Scientist: Which surface of the target does this nanobody cover?

Colleague: A patch of strands, loops and helices on bacterial 7,8-dihydroneopterin aldolase. Nothing here is measured in a lab: the structures and the effect of each substitution are computed predictions.

Scientist: The target is: MTDRLLLDDVRFYGQHGVTPAEREVGAWYSVDAELGIDLSAACVSDDLAATIDYHRVAQRIVEIGTGPPVNLIERLAGMIAESLLREFPARDVRVRVRKLTPPLGFIGTPGVELMRTR

The starting nanobody is: QVQLVESGGGLVQAGGSLRLSCAASGNISNILIMGWYRQTPGSQRELVATIYLYPGFPAGNTNYVDSVKGRFTISGDNAKNTVYLQMSSLKPEDTAVYYCNLIQPDETTIPTTHYWGQGTQVTVSS

Numbering runs sequentially along each chain, without an antibody scheme. How do they meet?

Colleague: Binder Leu32, Ile33, Tyr52, Ile103 and Thr112 surround target Tyr13, and binder Arg45 forms a salt bridge with target Glu24. This design is our first baseline, the best so far, against which a variant is compared.

Scientist: Suppose someone changes binder Tyr52 to Asn, in CDR2. Is that an upgrade?

Colleague: No, the prediction is more of a wash, so the baseline stays. Tyr52 hydrogen-bonds to the backbone of target Tyr13 and rests against target Tyr13 and Thr66. Asn only grazes Thr66, so the ring seems dispensable in this design.

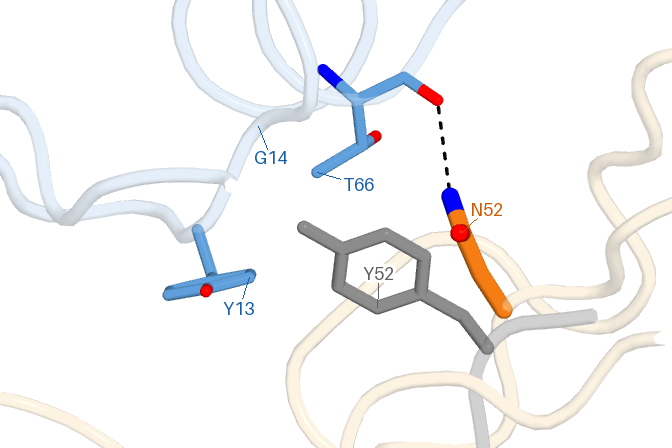
Tyr52 to Asn, with the old side chain gray, the new one orange, and target Tyr13, Gly14 and Thr66 blue. Here and below, any dashes link polar atoms that lie close in one sampled model; a bond that most other predictions lack is treated as absent in the text.

Scientist: Is the Thr50 to Val variant, also in CDR2, worse at binding than the baseline?

Colleague: Yes, it is predicted to be far worse. Thr50 only brushes target Gln15, yet the variant has no reliable docking position. Valine trades a hydroxyl for a methyl, so polarity may matter, but that faint contact doesn't explain the loss.

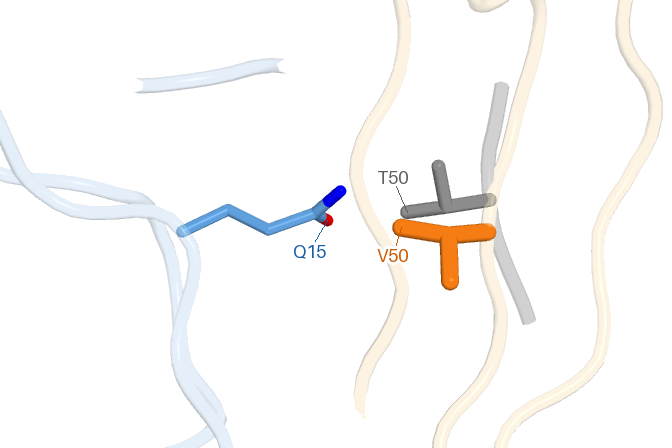
Thr50 to Val, with target Gln15.

Scientist: Would you expect Ile103 to Phe, in CDR3, to destabilise the complex?

Colleague: Yes, it is likely to be greatly destabilised. Ile103 sits against target Tyr13, whereas with Phe the binder's placement becomes uncertain. The ring may be too bulky.

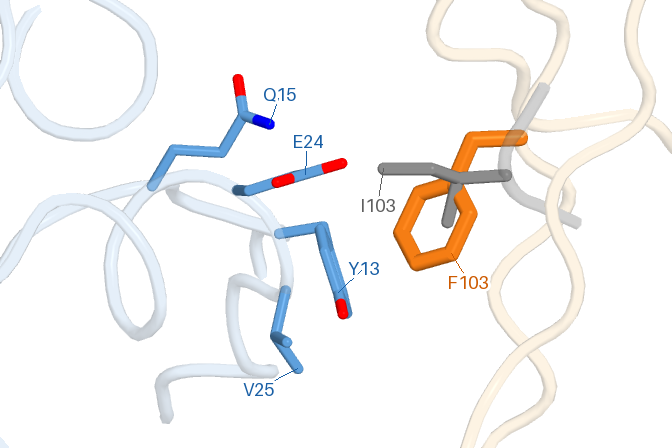
Ile103 to Phe, with target Tyr13, Gln15, Glu24 and Val25.

Scientist: Quick question: does Ile103 to Leu improve binding?

Colleague: No, predicted binding is far worse. The contact with target Tyr13 gives way to an unsettled complex. Leucine matches isoleucine in size, so the branching probably matters.

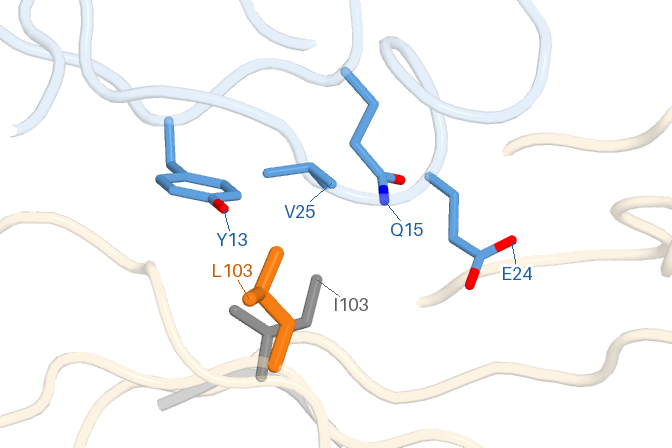
Ile103 to Leu, laid onto the baseline's pose, with target Tyr13, Gln15, Glu24 and Val25.

Scientist: Would Ile103 to Ala be an upgrade?

Colleague: No, a large predicted downgrade, again without a dependable arrangement. Alanine is presumably too short to support target Tyr13 as isoleucine does.

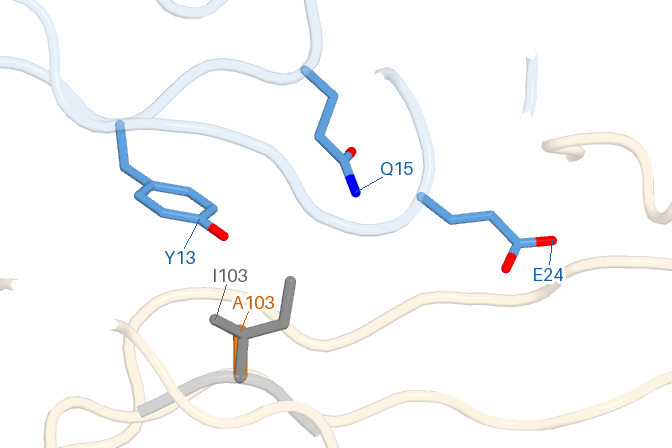
Ile103 to Ala, with target Tyr13, Gln15 and Glu24.

Scientist: Is the Pro58 to Gly variant, in CDR2, a worse binder?

Colleague: No, it is predicted to be better and becomes the baseline. Proline leans on target Val62, while glycine just skims target Val62 and Thr66. Binder Tyr52 also stops packing against target Tyr13. Those contacts don't explain the gain, though glycine may let the loop relax.

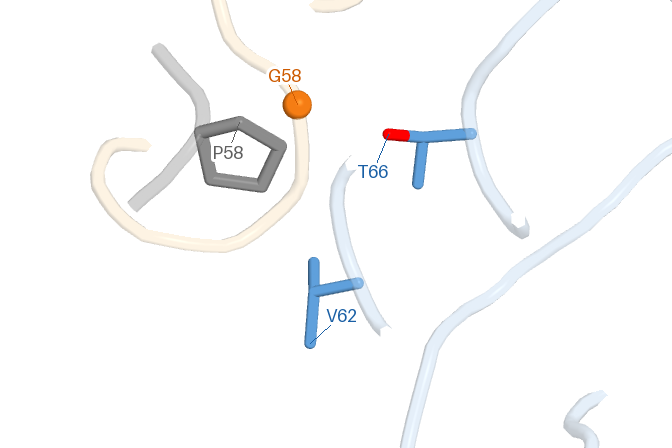
Pro58 to Gly, with target Val62 and Thr66.

Scientist: Would Thr50 to Leu together with Gly58 to Glu destabilise the complex?

Colleague: Yes, probably severely. The old residues lightly touch the target, Thr50 at its Gln15 and Gly58 at its Val62 and Thr66, and the variant cannot be placed with confidence. Either substitution could be responsible.

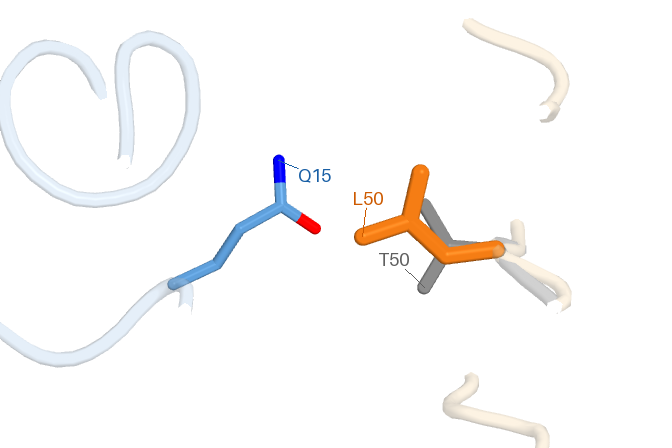
Thr50 to Leu, laid onto the baseline's pose, with target Gln15.

Scientist: Does Tyr52 to Leu, plus Thr112 to Phe in CDR3, make it bind better?

Colleague: No, modelled binding drops sharply, and no clear pose emerges. Both old residues hydrogen-bond to target Tyr13, and neither new side chain can. That may contribute, but their effects aren't separated.

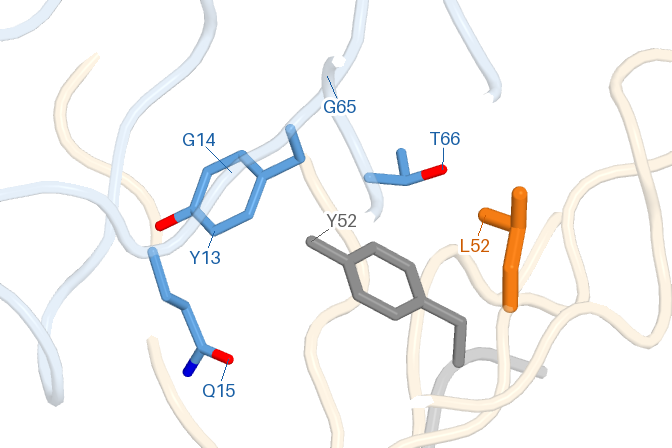
Tyr52 to Leu, with target Tyr13, Gly14, Gln15, Gly65 and Thr66.

Scientist: Suppose we take Tyr54 to His, in CDR2. An upgrade?

Colleague: Yes, a predicted upgrade, carried forward with Gly58. Neither residue holds a steady target contact, but binder Phe57 now meets target Phe12. The smaller ring may act indirectly, by reshaping the loop.

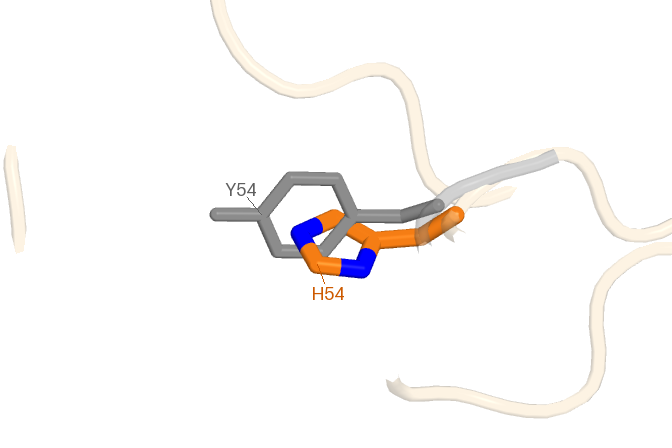
Tyr54 to His, with no target residue close enough to draw.

Scientist: Is a variant with Phe57 to Glu, in CDR2, and Ile103 to Phe worse than that baseline?

Colleague: Yes, far worse in the prediction, with no trustworthy pose. Phe57 lies against target Arg11, Phe12 and Trp28, a largely aromatic patch that may not suit a carboxylate. But Phe103 alone already disrupts an earlier design, so we can't single out Glu57.

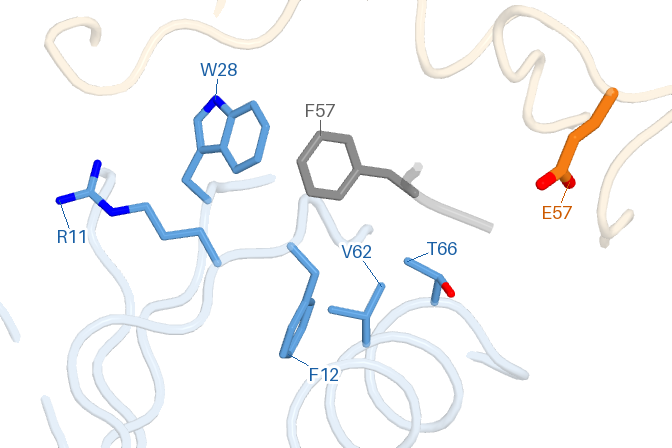
Phe57 to Glu, laid onto the baseline's pose, with target Arg11, Phe12, Trp28, Val62 and Thr66.

Scientist: Would you expect Tyr52 to Ser to destabilise the complex?

Colleague: Yes, that is likely. Serine loses the hydrogen bond to target Tyr13 and scarcely reaches target Thr66. Binder His54 takes over target Phe12 and Trp28 from binder Phe57, and binder Asn61 loses its bond to the Thr66 backbone. Since Asn52 is tolerated in the starting design, this rearrangement may matter more than losing the ring's own contacts.

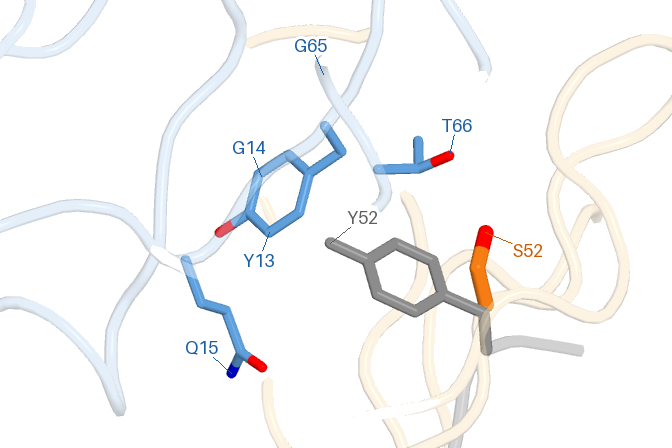
Tyr52 to Ser, with target Tyr13, Gly14, Gln15, Gly65 and Thr66.

Scientist: Do Phe57 to Leu and Thr112 to Ala together improve binding?

Colleague: Yes, predicted binding goes up, and both join the baseline. Leu57 keeps target Phe12 and Trp28 but gives up Arg11. Ala112 still nestles against target Tyr13, without the hydrogen bond or the Trp28 contact. Smaller nonpolar groups may fit these rings better, though neither substitution can take the credit alone.

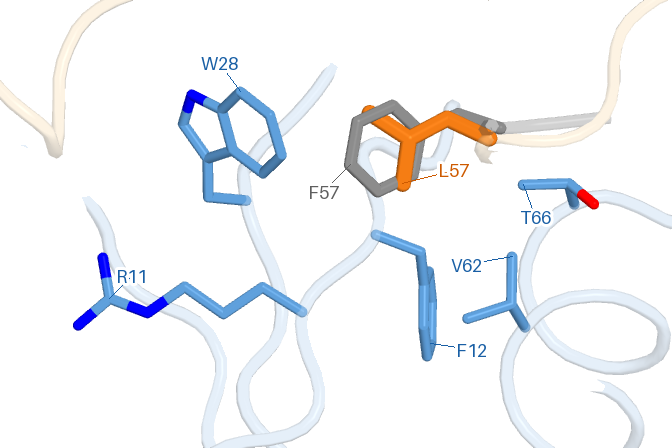
Phe57 to Leu, with target Arg11, Phe12, Trp28, Val62 and Thr66.

Scientist: Would Gly56 to Leu, in CDR2, be an upgrade?

Colleague: No, a computed downgrade. Glycine grazes target Val62, while leucine reaches target His55, Ala58 and Gln59. However, binder Leu57 leaves target Phe12 and Trp28, and binder Tyr52 moves its hydrogen bond from target Tyr13 to Gln15. The new contacts seem to pull the loop out of a better position.

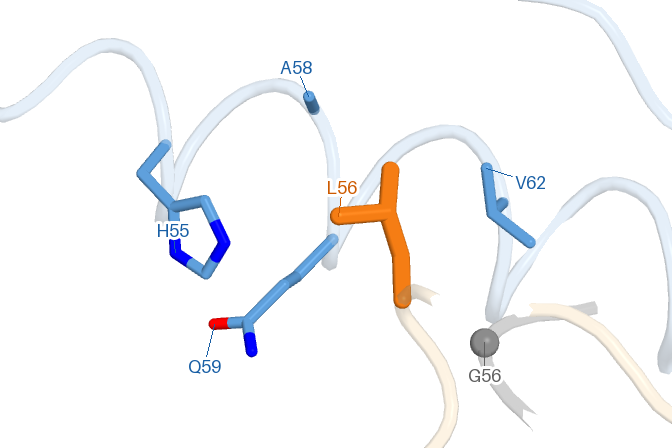
Gly56 to Leu, with target His55, Ala58, Gln59 and Val62.

Scientist: Is the Ile110 to Gly variant, in CDR3, worse at binding?

Colleague: No, it is predicted to be equivalent, and Ile110 stays. Packing against target Leu100 and Thr101 is replaced by a hydrogen bond from the glycine backbone to target Trp28, which may compensate.

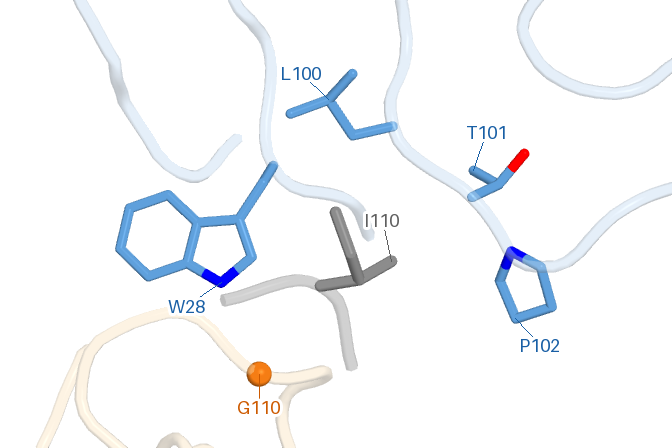
Ile110 to Gly, with target Trp28, Leu100, Thr101 and Pro102.

Scientist: Would Gly58 to Ser, with Pro105 to Ile in CDR3, destabilise the complex?

Colleague: Yes, a large loss is expected. Light touches become firmer packing, Ser58 on target Thr66 and Ile105 on target Trp28, but binder Leu57 loses target Phe12. Replacing either glycine or proline could distort a loop.

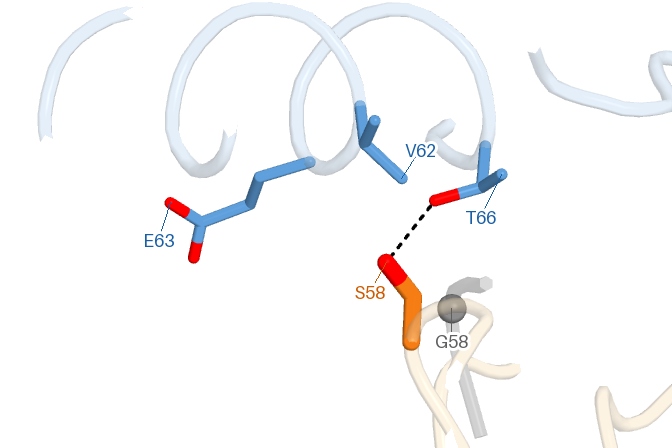
Gly58 to Ser, with target Val62, Glu63 and Thr66.

Scientist: Which design is best overall?

Colleague: The one combining Tyr54 to His, Phe57 to Leu, Pro58 to Gly and Thr112 to Ala. It has a confidently modelled interface and is predicted to bind far better than the start.

Its sequence is: QVQLVESGGGLVQAGGSLRLSCAASGNISNILIMGWYRQTPGSQRELVATIYLHPGLGAGNTNYVDSVKGRFTISGDNAKNTVYLQMSSLKPEDTAVYYCNLIQPDETTIPATHYWGQGTQVTVSS

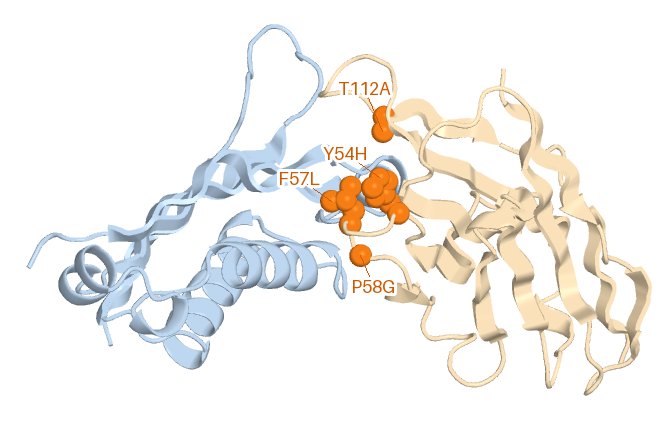
The final complex, with the target pale blue, the binder pale orange and the substituted side chains as orange spheres.

Scientist: So what does this target want from a binder?

Colleague: The predictions favor nonpolar side chains around target Tyr13, supplied by binder Leu32, Ile33, Ala112 and Ile103, where Phe, Leu and Ala all fare badly. They also favor a hydrophobic binder residue 57 against target Phe12 and Trp28, with His54, Gly56 and Gly58 in the same loop.

Polar contacts complete the modelled interface: binder Arg45 pairs with target Glu24, while binder Tyr52, Asn61 and His114 bond to the backbones of target Tyr13, Thr66 and Val25, respectively. Binder position 110 looks more forgiving. The predictions argue against making binder Thr50 hydrophobic, and against adding loop bulk that gains contacts while drawing residue 57 off the target's aromatic patch.